# Redesigning a minibinder against a cyclic di-GMP-binding protein

An arginine sits among the leucines on one helix of the cyclic diguanosine monophosphate-binding protein from Aquisalimonas. It offers a partner two kinds of chemistry, a greasy stem and a positively charged tip, and an 82-residue helical minibinder was modelled against the surface around it. All structures here were computed, and every verdict on binding is a prediction from a modelled interface, not a measurement.

Target: MAPSTERRQFSRIQFDSPARLNTAADTLDVRIVDISLKGVLVLLPETGTVSDAEQCRLDIPLTDELHIEMTLEAAHRRDQRVGFHCTHIDIESMGHLRRLVELNLGDADILRRELAEMADEGHASS

Starting binder: SIEELIEEIKKTMKKIENLIKLAEKMKEEIEEKKKKGEDTKELEKQLKVLNIKIISLWMYLEELVKELKEEGGGEYLPILFN

Backbone model:
């Protein structure tokens, strides 16, 4: 039996991707280690630092046209790994991230549900 | 034209479906290899790339649907997605 929708909403997936992290002091080239709708684990470069509770902006350029942007708050750091809570994500980025998480979990039903939603919106005037 | 948009939407939906089937097969292969203790790192990287491509095509599909609605063809969407 698949996990409930609430448990999938909080699922973390392992996701190795380059990203840019804008801190108060600098813009860092980082790598994503894992990601969920609620937060992200990031690997900083050797000289990179982030203060506890610091607000940061993350840009994950999956392609030239497909970016996931998140506003984050640093929770804790162990060596060069920093755990962040997501404090804000725009609608477009949230859609991309939700699809990425669900597809990584092997659940393509999210796309079928979104098709049904698009079909229902077809009754509205353009 | 509305006809051109409908054809491109159908083509894009078919491509997405085919890639989803490929991703499902790839995920099964990864699980089988894990049971055998075999290395899955390269296949997992390929699956990641494939899932990103699916999302990119989905983004393109969303733009096509938006264009269809703007041209007054929104009534065709339930037929296309049935």
């Amino acid at each position: 039996m698949a996990p409930s929708t609430e448990r999938r909403q909080f699922s973390r997936i392992q996701f190795d991707s380059p990203a840019r992290l804008n801190t108060a002091a600098d813009t860092l080239d980082v790598r994503i280690v894992d990601i969920s709708l609620k937060g992200v684990l990031v690997l900083l470069p050797e000289t990179g630092t982030v203060s506890d509770a610091e607000q940061c902006r993350l840009d994950i350029p999956l392609t030239d046209e497909l970016h996931i942007e998140m506003t984050l708050e640093a929770a804790h750091r162990r060596d060069q790994r920093v755990g962040f809570h997501c404090t804000h994500i725009d609608i477009e980025s949230m859609g991309h991230l939700r699809r990425l998480v669900e597809l990584n979990l092997g659940d393509a039903d999210i796309l079928r549900r979104e098709l049904a939603e698009m079909a229902d919106e077809g009754h509205a005037s353009s | 034209s509305i006809e051109e948009l409908i054809e491109e939407i159908k083509k894009t939906m078919k491509k997405i479906e085919n890639l989803i089937k490929l991703a499902e097969k790839m995920k099964e292969e990864i699980e089988e290899k894990k049971k055998k203790g075999e290395d899955t790192k390269e296949l997992e990287k390929q699956l990641k790339v494939l899932n990103i491509k699916i999302i990119s095509l989905w983004m393109y599909l969303e733009e096509l649907v938006k264009e269809l609605k703007e041209e007054g063809g929104g009534e065709y969407l339930p037929i296309l997605f049935n």

That arginine is the target's R99. At the start, the binder's second helix met it with I55, W58 and E62, while the first helix reached target N104 and the third lay near target A119. A script chose the replacements in the binder, and each step was built on and compared with the best design so far, called the reference.

1. I54K with G72A was predicted to weaken binding greatly. I54, on helix 2, had rested against target L103, whereas loop residue G72 had no lasting contact. The variant could not be placed reliably, plausibly because a charged lysine suits a leucine neighbour poorly.

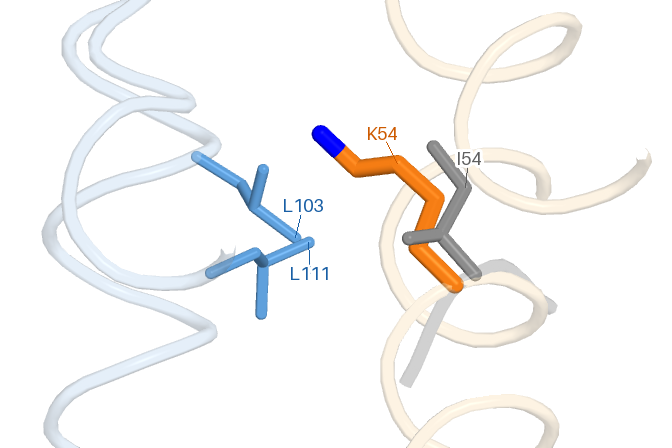
I54K overlaid on the reference pose near target L103 and L111, with the old side chain gray, the new one orange and target residues blue. The close-ups each come from a single predicted structure, whose polar contacts are dashed; the text follows the consensus of the predictions, so the two can differ.

2. K27A with G74E was predicted to bind far worse. K27, on helix 1, had hydrogen-bonded to the backbone of target N104, which an alanine side chain cannot do. G74 had no steady partner, so that bond is the likelier loss, although no dependable complex emerged.

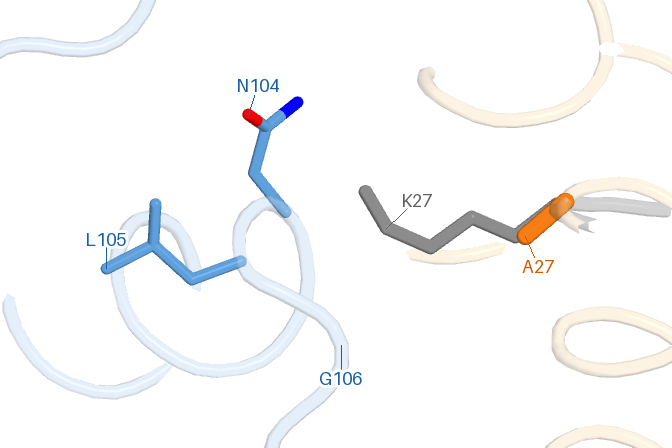
K27A overlaid on the reference pose beside target N104, L105 and G106.

3. For M13L, K48E and F81W, the predicted effect was strongly negative. Binder positions 13 and 48 kept their contacts. On helix 3, F81 had covered target L115, M118 and A119, and the tryptophan exchanged M118 for A116, suggesting that the larger ring fitted this patch less well.

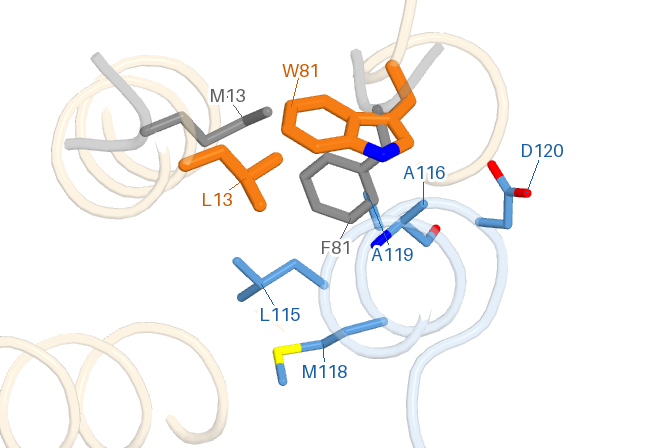
F81W and M13L with target L115, A116, M118 and A119.

4. I20L with W58M was predicted to strengthen binding greatly, and became the reference. I20 had only grazed target A108 and L111, but leucine settled against both and R112. M58 kept target R99, E114 and L115 while giving up L111 and M118. Helix 1 also engaged elsewhere: I16 met target L115, E24 met target A108, and E17 formed a salt bridge with target R112. The slimmer methionine may have made room for that helix, though neither replacement was tested alone.

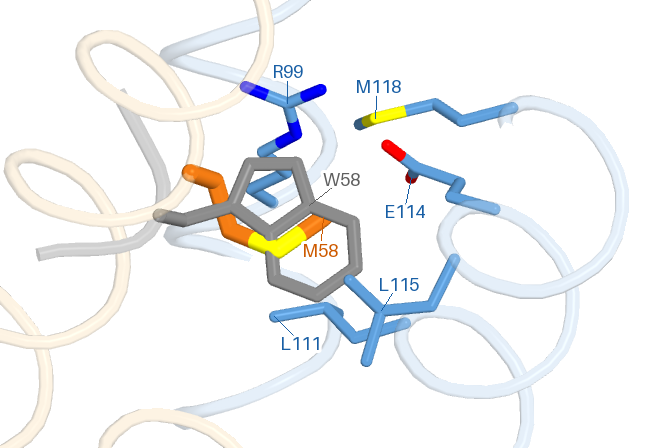
W58M among target R99, L111, E114, L115 and M118.

5. L47F and S56V were predicted to be very harmful. On helix 2, L47 had lacked a steady contact and S56 had merely brushed target T63 and L66. The variant found no convincing placement, which such sparse contacts do not explain.

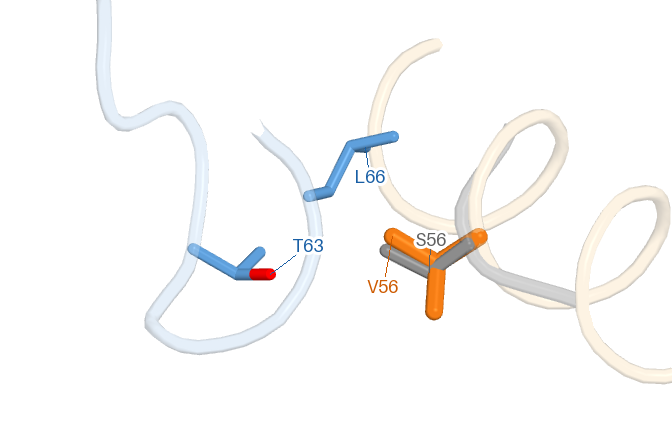
S56V overlaid on the reference pose near target T63 and L66.

6. K27L, M58N and M59Y were predicted to diminish binding sharply. Leucine could not keep K27's bond to target N104, asparagine put a short polar group where M58 had met target L115, and tyrosine added bulk near target L66 and H96. With the pose uncertain, any of these could have been responsible.

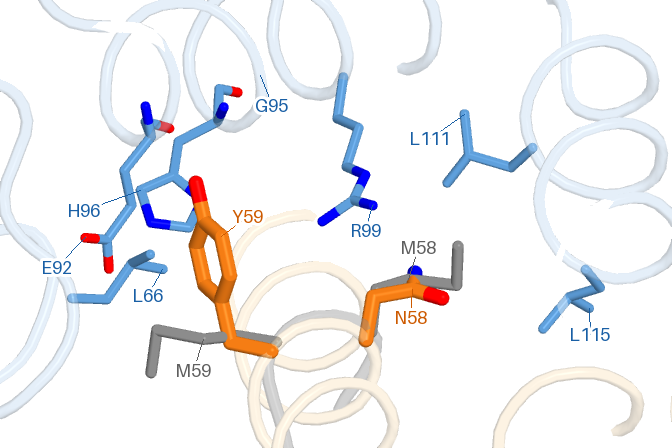
M59Y and M58N overlaid on the reference pose near target L66, H96, R99 and L115.

7. K21D with A23N was predicted to leave binding about the same, and was not kept. On helix 1, D21 turned a glancing contact with target R112 into a salt bridge, and N23 gained a hydrogen bond to the backbone of target L103. Polar groups must shed water to pair up, which may have cancelled the benefit.

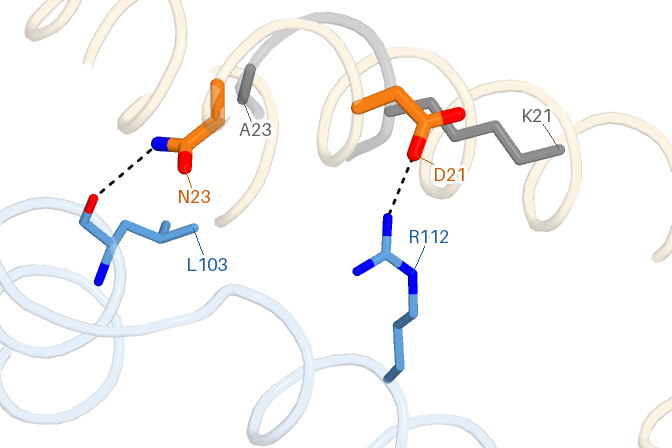
K21D and A23N with target L103 and R112.

8. L61K, E62D and F81Q together were predicted to bind far worse. All three original side chains had touched target M118, and E62 had also formed a salt bridge with target R99. No reliable complex emerged. Polar replacements probably spoiled the greasy cover over the methionine, and the shorter aspartate may have fallen short of the arginine.

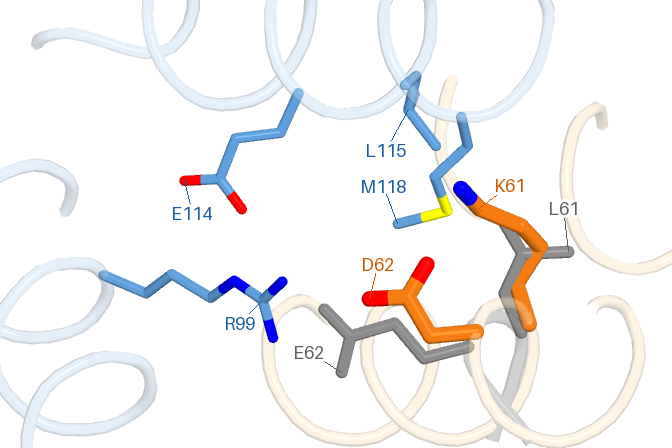
E62D and L61K overlaid on the reference pose near target R99, E114, L115 and M118.

9. L20I, S56K and M58W had a strongly negative predicted effect. The restored tryptophan regained target L111 and M118, but binder I16 lost target L115, and binder positions 20 and 24 lost target R112. This fits the idea that a bulky residue 58 holds helix 1 away, although K56, which skimmed target T63, may have contributed.

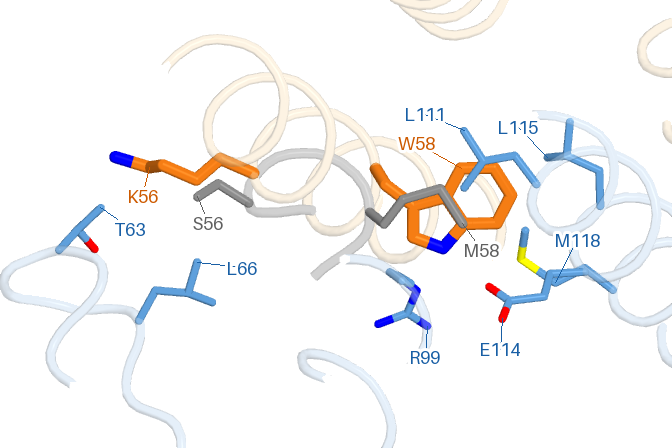
M58W and S56K with target T63, R99, L111, L115 and M118.

10. E24F with I55T was predicted to weaken binding severely. I55 had sat at the centre of the interface against target L66, H96, R99, L100 and L103, while E24 had paired with target R112. Burying a hydroxyl among leucines and removing a salt bridge could both explain why the model found no firm arrangement.

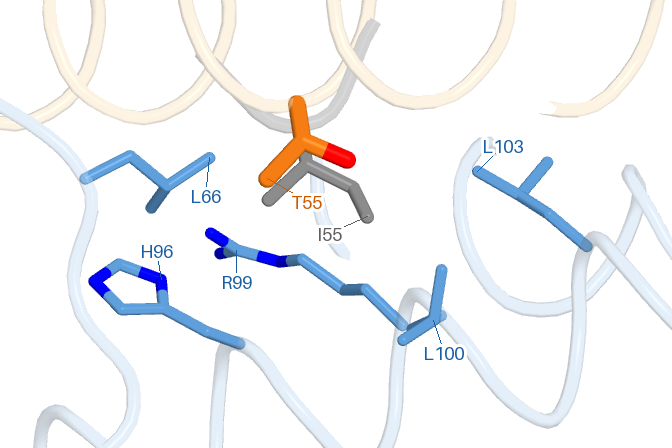
I55T overlaid on the reference pose among target L66, H96, R99, L100 and L103.

11. N51Y with K69N was predicted to bind worse. Y51 kept the contact with target L103, bonded to its backbone and reached target N104. However, N69 lost the lysine's salt bridge to target E121, and binder L20 and E24 slipped off target L111 and A108, respectively. Those losses apparently outweighed the gains.

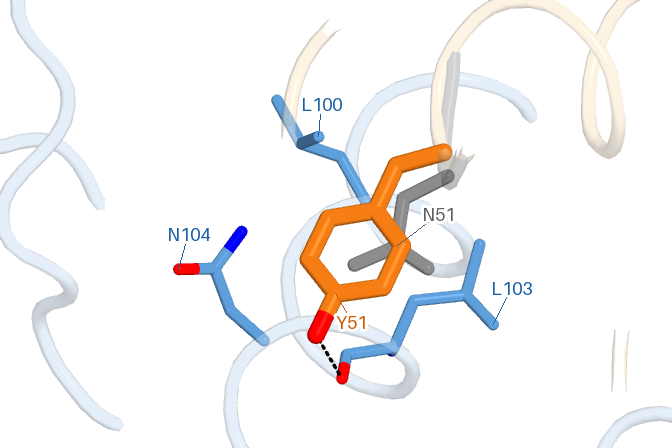
N51Y beside target L100, L103 and N104.

12. E24M, S56Y and M59R were predicted to be highly harmful. Methionine removed the charge that had paired with target R112, while tyrosine and arginine brought large side chains near target L66. Crowding is a reasonable guess, but the modelled placement was too uncertain to confirm it.

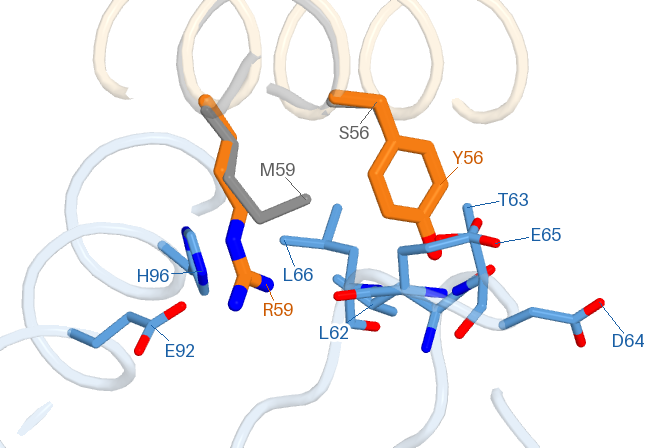
M59R and S56Y overlaid on the reference pose near target T63, E65, L66 and H96.

13. A23N, L47F and I55V were predicted to boost binding, and all were carried forward. Two previously idle positions joined in: N23 bonded to the backbone of target L103, and F47 leaned on target N104. V55 let go of target L103 but kept L66, H96, R99 and L100. Valine resembles threonine in shape without the hydroxyl, which may suit this greasy spot, but the credit belongs to the trio.

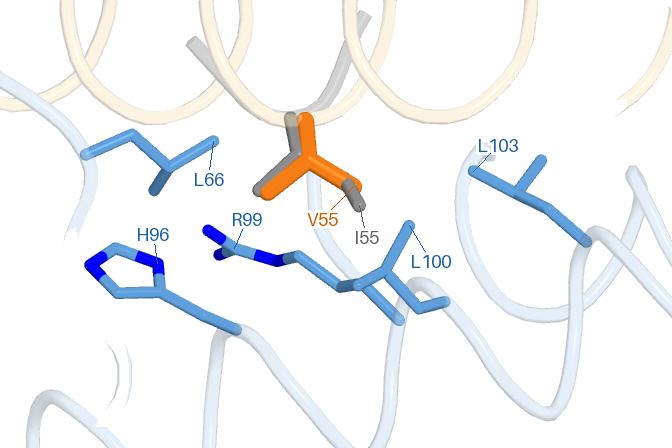
I55V among target L66, H96, R99, L100 and L103.

14. With N23L, K48Y and E62Y, the binder was predicted to bind far worse. The original residues had all made polar links: N23 and K48 to the backbones of target L103 and D16, and E62 to target R99. Disturbing them together may be why no trustworthy pose appeared.

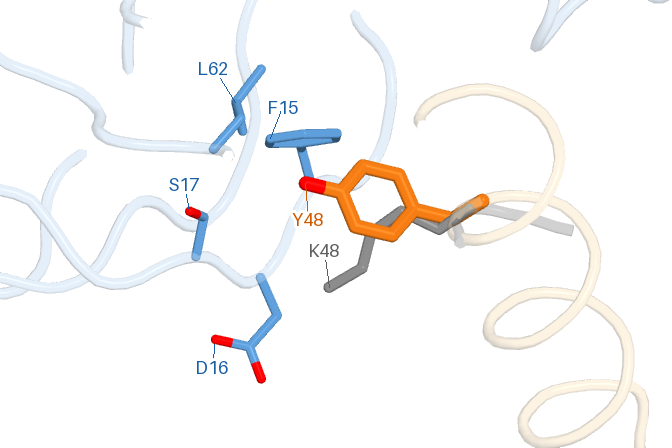
K48Y overlaid on the reference pose near target F15, D16 and L62.

15. E17K with V55A was predicted to diminish binding greatly. K17 lost the salt bridge to target R112 and lay against target L115, while A55 traded valine's partners for target L103. The binder shifted, and its N23 and K27 lost their hydrogen bonds. Charge repulsion and an underfilled centre are both plausible causes.

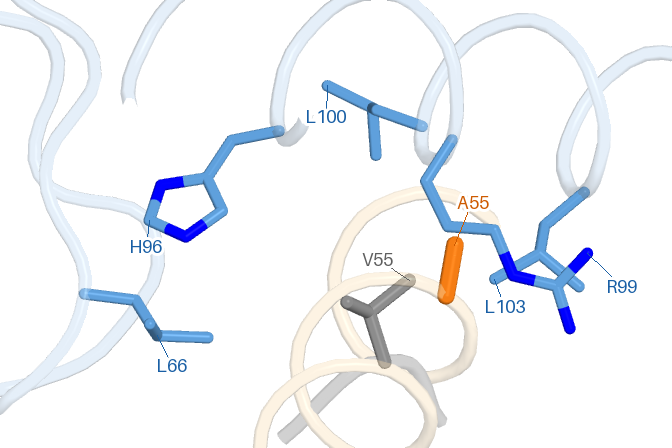
V55A with target L66, H96, R99, L100 and L103.

16. The predicted effect of I52P with L61G was strongly negative. Proline kept target L62 but exchanged target F15 for L100, and glycine abandoned target M118. Both residues also tend to destabilize helices, so helix 2 itself may have suffered.

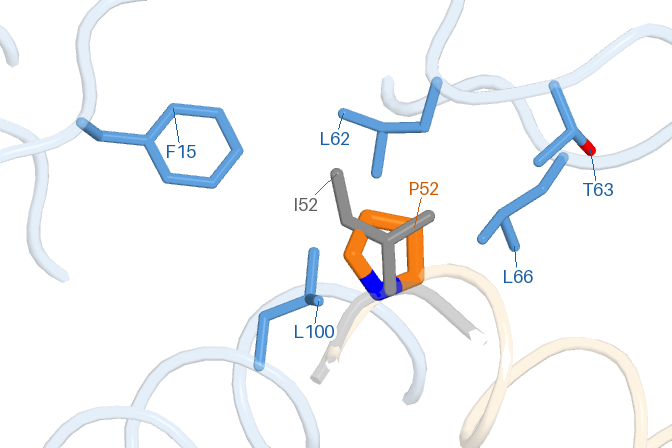
I52P near target F15, L62 and L100.

17. K27E with L77R was predicted to weaken binding drastically. K27 had bonded to target N104 and touched L105 and G106, while binder L77 had rested on target A119. Glutamate cannot donate that hydrogen bond, and arginine puts charge at a nonpolar contact, though without a dependable pose both explanations are tentative.

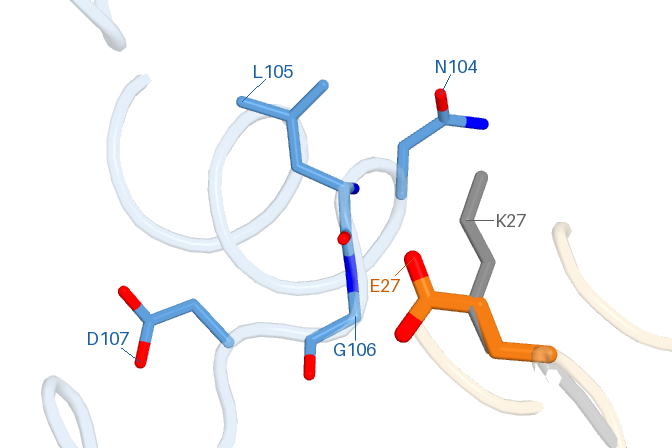
K27E overlaid on the reference pose beside target N104, L105, G106 and D107.

18. K15E, E17D and M59S were predicted to be harmless but no help, so the reference stayed. Binder position 15 remained out of contact, and D17 preserved the salt bridge to target R112. S59 gave up methionine's packing against target E65, L66 and H96 for faint contacts, suggesting that this packing mattered little.

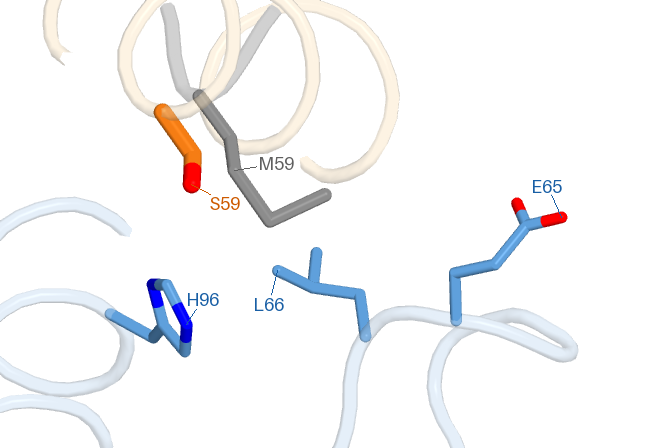
M59S near target E65, L66 and H96.

19. L20Y, K27L and I54D were predicted to be very harmful. Tyrosine may have been too large for leucine's place against target A108 and L111, L27 could not keep the bond to target N104, and aspartate set a charge beside target L103. The variant could not be positioned with confidence, leaving the causes unresolved.

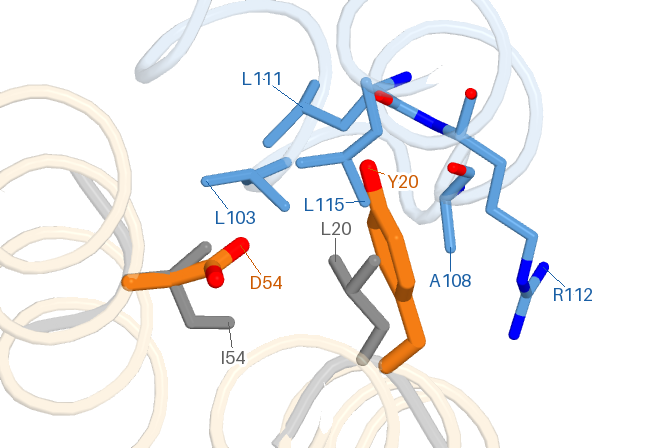
L20Y and I54D overlaid on the reference pose near target L103, A108, L111 and R112.

The best design overall came from step 13, carrying I20L, A23N, L47F, I55V and W58M. It was predicted to bind far better than the start, and its interface was modelled with confidence.

Final binder: SIEELIEEIKKTMKKIENLLKLNEKMKEEIEEKKKKGEDTKELEKQFKVLNIKIVSLMMYLEELVKELKEEGGGEYLPILFN

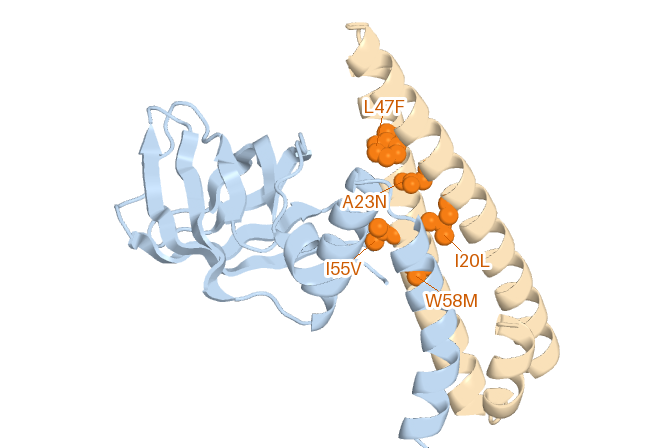
The final complex, with the target pale blue, the binder pale orange and side chains that differ from the start as orange spheres.

For this target, the predictions favor a nonpolar core of moderately sized side chains on binder helix 2: valine or isoleucine at 55 against target L66 and L100, isoleucine at 52 and 54, and methionine at 58 beside target R99. Paired with leucine at 20, that methionine appeared to let helix 1 join the interface. Binder L61, L77 and F81 extend the greasy surface over target L115, M118 and A119.

Around this core, they favor lysine at binder position 27 for the backbone of target N104, acidic residues at 17 and 24 facing target R112, and glutamate at 62 facing target R99. They disfavor charged or polar groups in the core, alanine at 55, tryptophan at 58 or 81, and helix breakers in helix 2. Because replacements always came in groups, each preference is an inference, and added contacts alone did not guarantee better predicted binding.